Researcher: The target is a VOC family protein from Pseudomonadota: MAKILGLGGVFFKSKDPENLAKWYQKWLNMEMAFPYGMSFKPEAIPENGYQVWGAFKQETEYFMPGSKDYMFNLMVDDLDAMLEQLKPSGCQIMADTEKSEYGYFGWFIDPDGNKVELWQPPEKPPSE

The starting design is a 64-residue minibinder: RSLAERTIALVDEKAAEGPSQLEALAHRIAPFMVDLAEGGNVEVVRRVYDRLRELGVDVQKPFR

This is the structural model for those sequences.
Amino acid sequence: MAKILGLGGVFFKSKDPENLAKWYQKWLNMEMAFPYGMSFKPEAIPENGYQVWGAFKQETEYFMPGSKDYMFNLMVDDLDAMLEQLKPSGCQIMADTEKSEYGYFGWFIDPDGNKVELWQPPEKPPSE
Amino acid sequence: RSLAERTIALVDEKAAEGPSQLEALAHRIAPFMVDLAEGGNVEVVRRVYDRLRELGVDVQKPFR
């Protein structure tokens, strides 16, 4: 029986893909490999990082104040450093962060209004 | 505190913040629960999912 092995990519509409790609390259250190995108090789995923596919109920407010019916989750090596790097960009950065044995989480709104959840995976899985 | 107790405390904290926060937590911890179940920590996973179900979260259960 055939099965899905993981996420092959996320593709979305943008008002100005070139400017958005330049913004992500400048502020999030995402080196574009093709217009207007990049790929992350599996070797870049931290030991305890995971790919996640998940549906939220229609009533969820978790994607606010983003303007879309979806949210991106992007893994980051250092959440606090990334949030500092984002400050001069002028984007809206959510004041709340989450830190637990499941990792560190922070959020911002990109120039297109996408909510982005930054996730720093834990150094080891919660196990004991 | 045990892992199950710490996770349930976090579940209860997010429940008090609201249903959206609880749902988001359930999605964020799901891959760790799958990993724990595969590693033999079935009781931890069962306790956490039982608590989420009591609070009205419709999560995928690995043992349904």

How does it sit?

Modeller: All structures and outcomes here are computed, not measured. On binder helix 1, Leu3 rests against target Pro126, Ser127 and Glu128, while Arg6 and Lys14 form salt bridges with target Glu101 and Glu98, respectively. Helix 2 runs past target Tyr62, Phe56 and Tyr50. Binder Thr7, Leu10, Ile29, Phe32 and Met33 gather around target Tyr102.

Researcher: What do p.Thr7Leu and p.Ala24Gly do together?

Modeller: Predicted affinity is about unchanged, so the starting design remains the reference, the design each mutant is built from and compared with. Leu7 still lies against target Tyr102 but loses threonine's hydrogen bond. Gly24 only grazes target Tyr62, where alanine packed, while binder Glu23 gains a hydrogen bond to target Thr60.

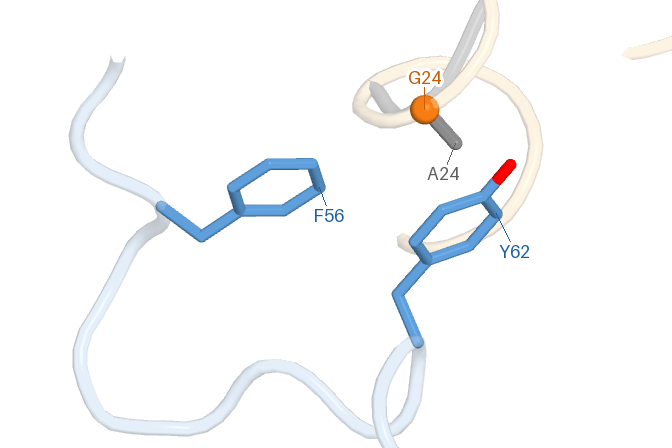
Close-up of p.Ala24Gly, with old in gray, new in orange, and target Phe56 and Tyr62 in blue. Each close-up shows one of several predicted models, with close polar atoms joined by dashes; the description keeps to bonds found in a majority of the models.

Researcher: And p.Glu23Ser?

Modeller: Predicted affinity falls sharply. Glu23 lies against target Phe56 and Lys57 and hydrogen-bonds to the Lys57 backbone. Serine may be too short for this, though the mutant cannot be placed reliably.

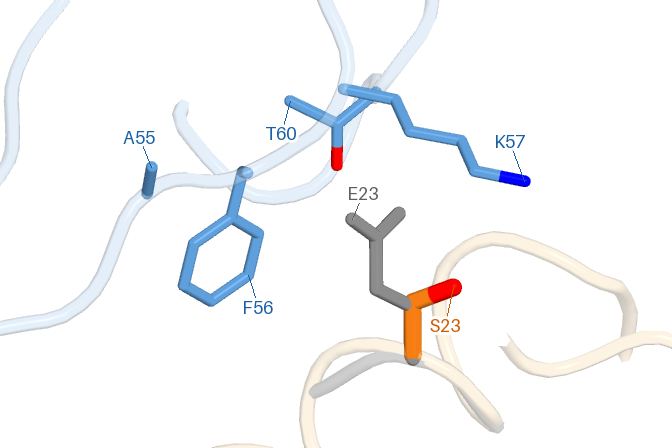
The p.Glu23Ser mutant laid onto the earlier design's pose, beside target Phe56 and Lys57.

Researcher: What about p.Asp35Pro?

Modeller: It comes out far ahead in the prediction and becomes the reference. Aspartate hydrogen-bonded to target Tyr50, which proline only brushes, and binder Gln21 now meets target Tyr62. Shedding a negative charge near an acidic target may outweigh the lost bond.

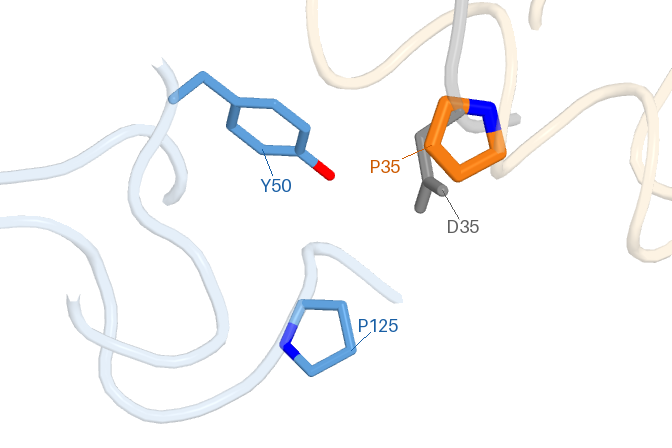
The p.Asp35Pro change with target Tyr50 and Pro125.

Researcher: How does p.Ile29Tyr fare?

Modeller: It is predicted to bind much more weakly. Both residues contact target Tyr102, and binder Arg28 even gains a salt bridge to target Glu117, so the contacts don't explain the loss. The larger ring may fit poorly.

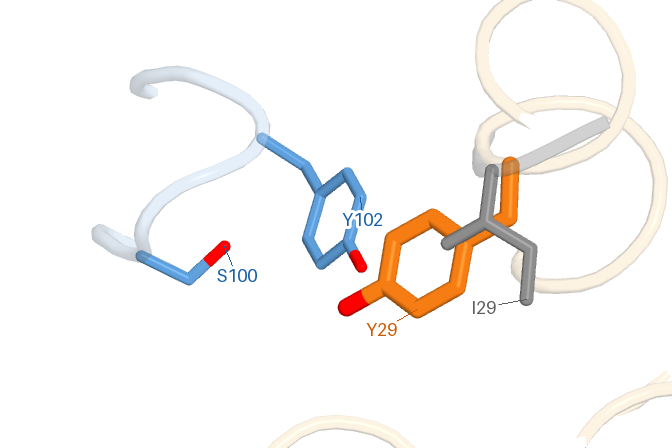
The p.Ile29Tyr change beside target Ser100 and Tyr102.

Researcher: And p.Phe32Ser?

Modeller: Predicted affinity decreases. Phenylalanine touches target Tyr50, Tyr102, Trp119, Pro122 and Pro126, whereas serine keeps only Tyr102. A small polar group probably leaves this cluster of rings underfilled.

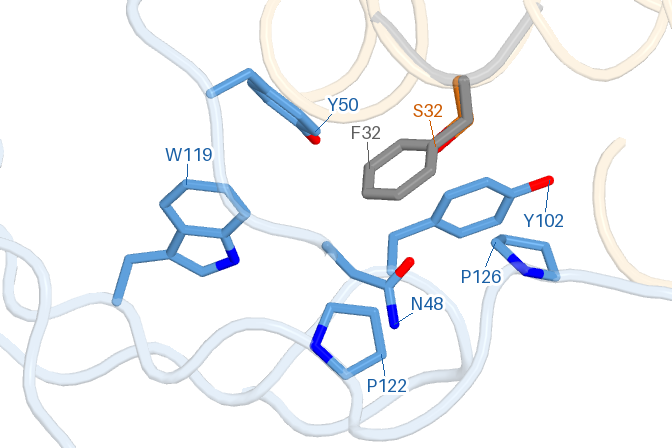
The p.Phe32Ser change among target Tyr50, Tyr102, Trp119, Pro122 and Pro126.

Researcher: What happens with p.Ser2Asp plus p.Ser20Glu?

Modeller: The pair comes out behind in the prediction. Position 2 skims target Glu128 either way. Glu20 keeps serine's hydrogen bond to the target Glu61 backbone, loses the one to target Thr60, and brings its charge near Glu61's. Repulsion is plausible, but neither change is isolated.

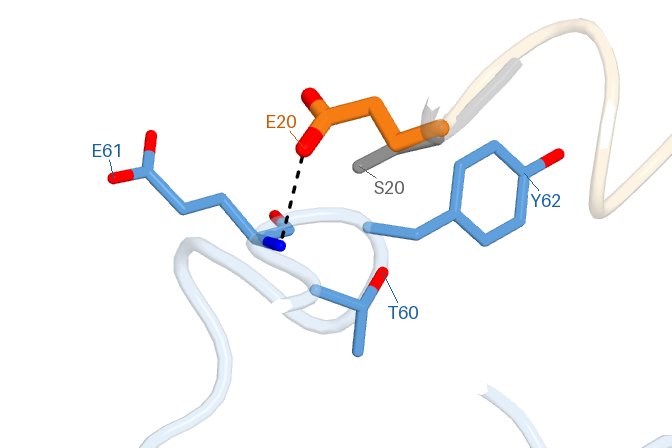
The p.Ser20Glu change with target Thr60, Glu61 and Tyr62.

Researcher: And p.Pro31Ala with p.Phe32Gly?

Modeller: Predicted affinity falls steeply, and the binder's placement becomes uncertain. Pro31 rested on target Tyr50, and Phe32 filled the adjoining cluster. Lost nonpolar surface and glycine's tendency to loosen helices could both contribute.

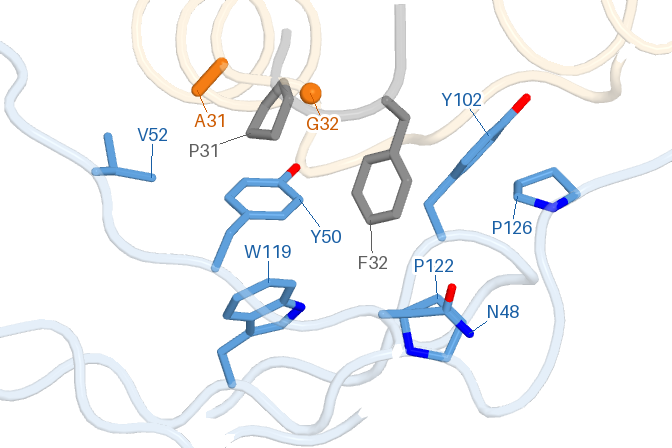
The p.Pro31Ala and p.Phe32Gly changes near target Tyr50, Tyr102 and Trp119.

Researcher: How about p.Arg6Asn and p.Val44Lys?

Modeller: Together they are expected to reduce affinity. Asn6 replaces the salt bridge to target Glu101 with a hydrogen bond and loses the bond to the target Ser127 backbone. Lys44, on helix 3, pairs with target Glu128, while binder Leu3 loses its hold there. The new salt bridge apparently cannot compensate.

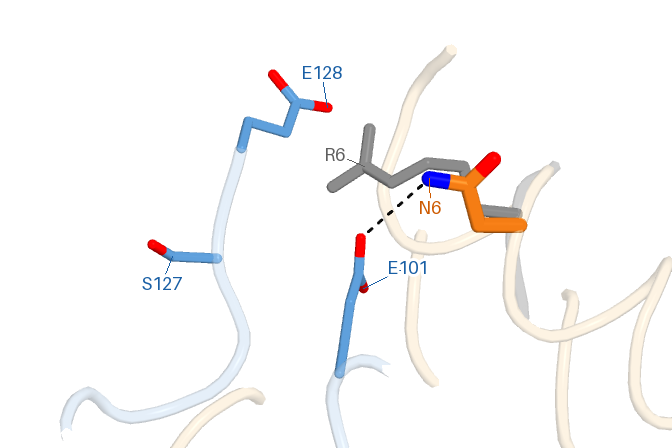
The p.Arg6Asn change with target Glu101, Ser127 and Glu128.

Researcher: What does p.Pro35Asn do?

Modeller: Predicted affinity rises, making this mutant the reference. Both residues have only glancing contact with target Tyr50, so contacts offer no explanation. Asparagine may suit the helix better than proline while still avoiding aspartate's charge.

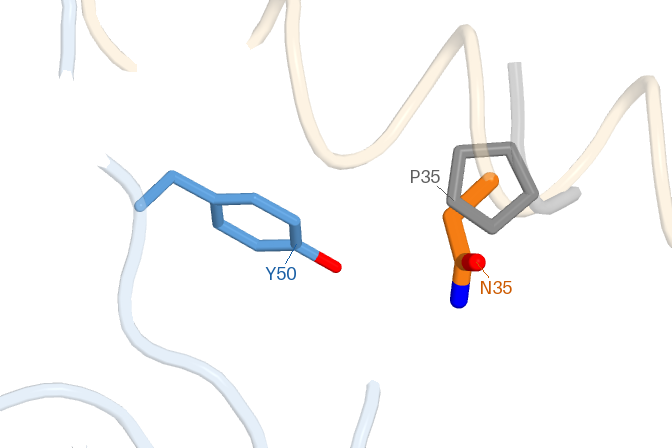
The p.Pro35Asn change beside target Tyr50.

Researcher: And p.Ser20Tyr with p.Glu23Gln?

Modeller: This mutant lands far behind in the prediction. Tyr20 trades hydrogen bonds with target Thr60 and Glu61 for one to the target Glu59 backbone. Gln23 keeps target Phe56 but lets go of Lys57. Either change could be responsible.

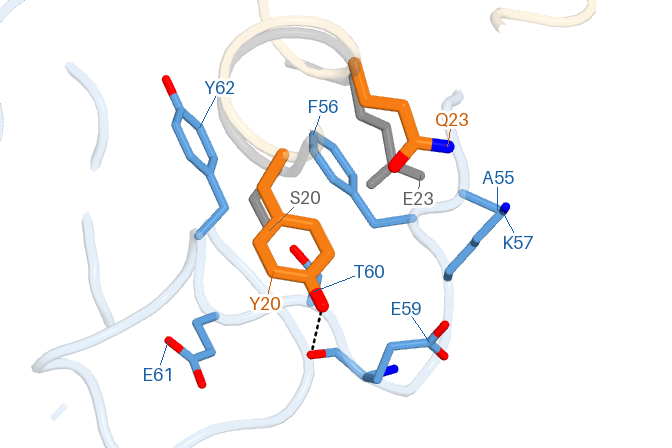
The p.Ser20Tyr and p.Glu23Gln changes near target Phe56, Lys57, Glu59, Thr60 and Glu61.

Researcher: What about p.Ala24Asn?

Modeller: Predicted affinity decreases greatly. Asparagine retains alanine's contacts with target Phe56 and Tyr62 and adds hydrogen bonds to target Tyr62 and Glu117, but binder Arg28 loses its bond to Tyr62. Burying a larger, polar group may cost more than those bonds repay.

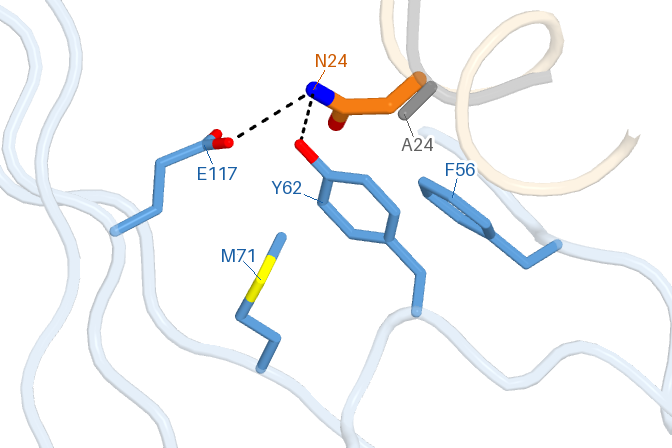
The p.Ala24Asn change with target Phe56, Tyr62 and Glu117.

Researcher: And p.Glu23Trp?

Modeller: It is predicted to bind more weakly. Tryptophan still lies against target Phe56 and Lys57, but the backbone hydrogen bond shifts from target Lys57 to Ala55. Bulk seems no substitute for glutamate's particular fit.

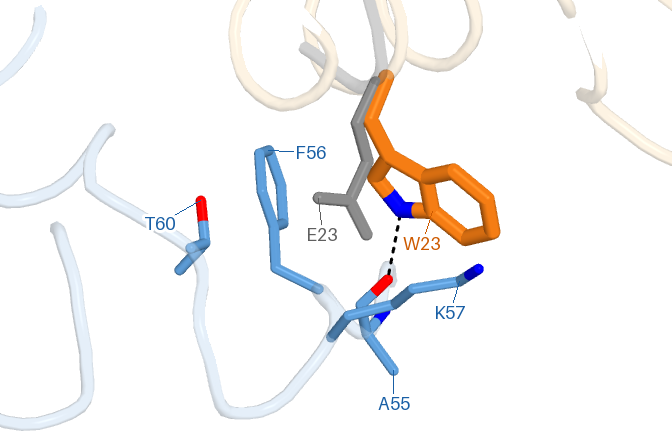
The p.Glu23Trp change beside target Ala55, Phe56 and Lys57.

Researcher: How does p.Asn41Gln fare?

Modeller: Predicted affinity holds roughly steady, and the reference stays. This binder loop position goes from no lasting contact to grazing target Glu128, probably too little to matter.

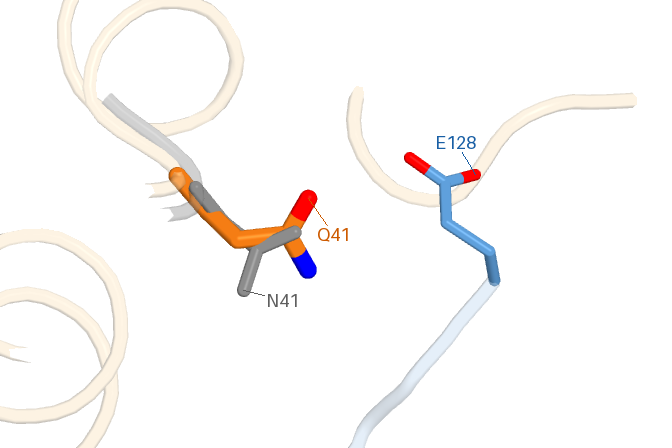
The p.Asn41Gln change near target Glu128.

Researcher: And p.Arg28Tyr?

Modeller: The change is expected to reduce affinity. Tyrosine keeps contact with target Tyr62 and Phe105 and hydrogen-bonds to target Glu117, but gives up the salt bridge with target Glu98, now near binder Glu13. Ring bulk or repulsion between those acids may be the cost.

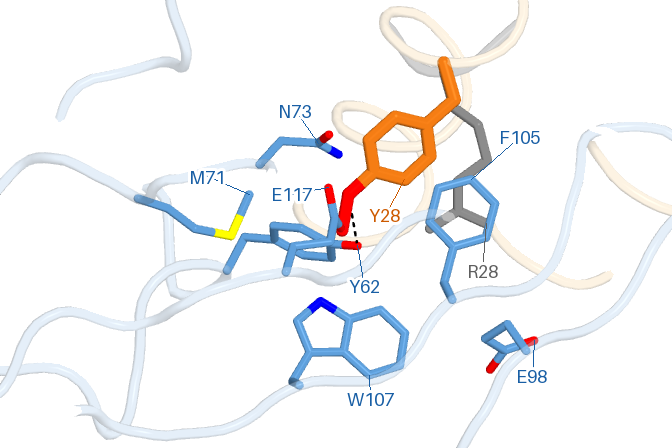
The p.Arg28Tyr change among target Tyr62, Glu98, Phe105 and Glu117.

Researcher: What about p.His27Phe with p.Arg28His?

Modeller: Predicted affinity increases, and this becomes the reference. Phe27 loses histidine's hydrogen bond to the target Ala55 backbone but covers target Gly54, Ala55 and Phe56, a surface that may suit a nonpolar ring. His28 gives up arginine's bonds to target Tyr62 and Glu98, stays against target Phe105 and hydrogen-bonds to target Glu117. Tyr28 also bonded to Glu117, so that bond alone is no explanation, and neither change can be credited separately.

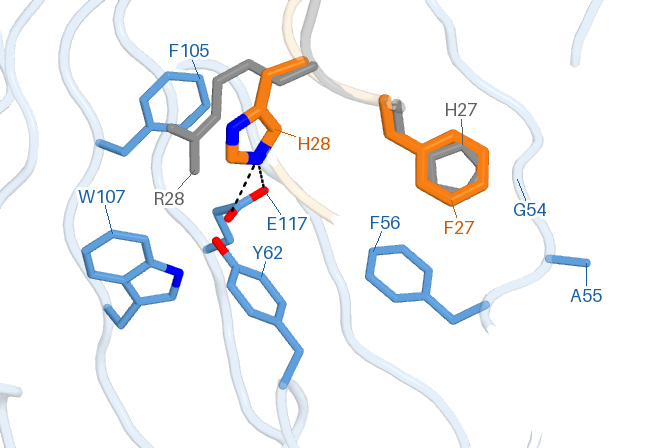
The p.His27Phe and p.Arg28His changes with target Gly54, Ala55, Phe56, Phe105 and Glu117.

Researcher: And p.Arg6Ile?

Modeller: Predicted affinity falls. Isoleucine touches target Glu101 but cannot form arginine's salt bridge to it or its hydrogen bond to target Ser127. Binder Leu3 also loses its backbone bond to target Glu128. This acidic patch seems to favor a long, positive side chain.

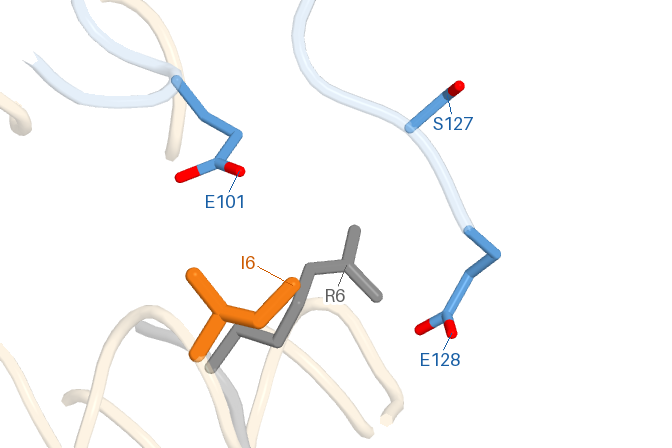
The p.Arg6Ile change beside target Glu101, Ser127 and Glu128.

Researcher: What does p.Leu3Arg do?

Modeller: It comes out behind in the prediction. Arginine still lies along target Pro126, Ser127 and Glu128 and hydrogen-bonds to the backbones of the first two, but the bond from leucine's backbone to Glu128 disappears. Compact nonpolar packing may suit this stretch better.

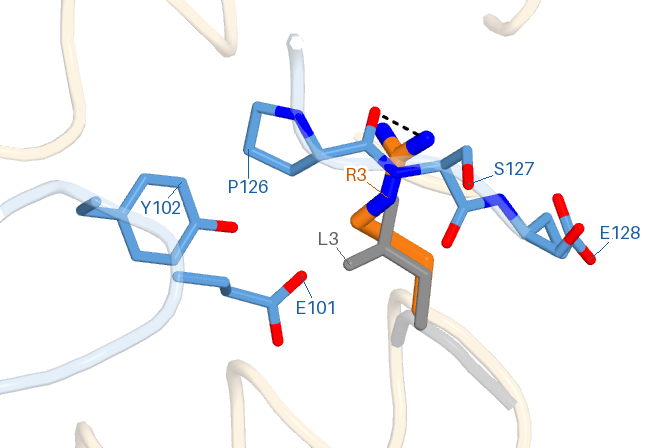
The p.Leu3Arg change with target Pro126, Ser127 and Glu128.

Researcher: Which design is best overall?

Modeller: The one carrying p.His27Phe, p.Arg28His and p.Asp35Asn, which is far ahead of the start in the prediction. Its interface is confidently modelled, and here Asn35 both rests against and hydrogen-bonds to target Tyr50. Its sequence is: RSLAERTIALVDEKAAEGPSQLEALAFHIAPFMVNLAEGGNVEVVRRVYDRLRELGVDVQKPFR

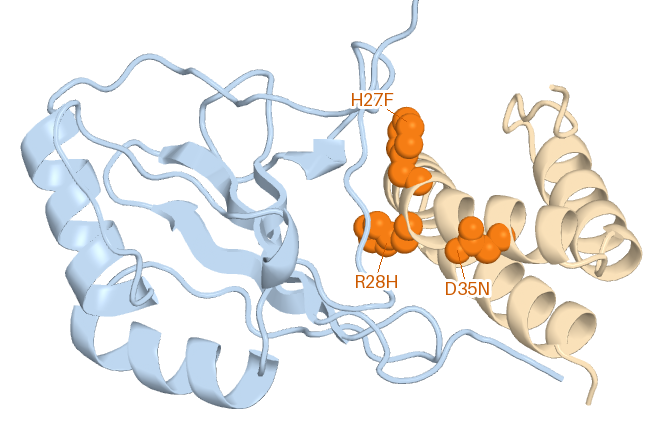
The whole final complex, target pale blue and binder pale orange, with side chains that differ from the start as orange spheres.

Researcher: So what does this target want from a binder?

Modeller: On helix 2, the predictions favor a large aromatic, Phe32, in the cluster around target Tyr102 and Trp119, and isoleucine over tyrosine at 29. They favor Glu23 reaching the target Lys57 backbone, a small residue at 24, and a neutral one at 35, preferably asparagine. Ser20 and the Phe27 and His28 combination are supported only by paired changes. On helix 1, they favor nonpolar Leu3 against the target's tail and positive Arg6 facing target Glu101.

They argue against shrinking positions 23 or 32, enlarging 24 or 29, and probably placing an acid beside target Glu61. Extra hydrogen bonds or salt bridges are no guarantee, since several mutants gain them while predicted affinity falls.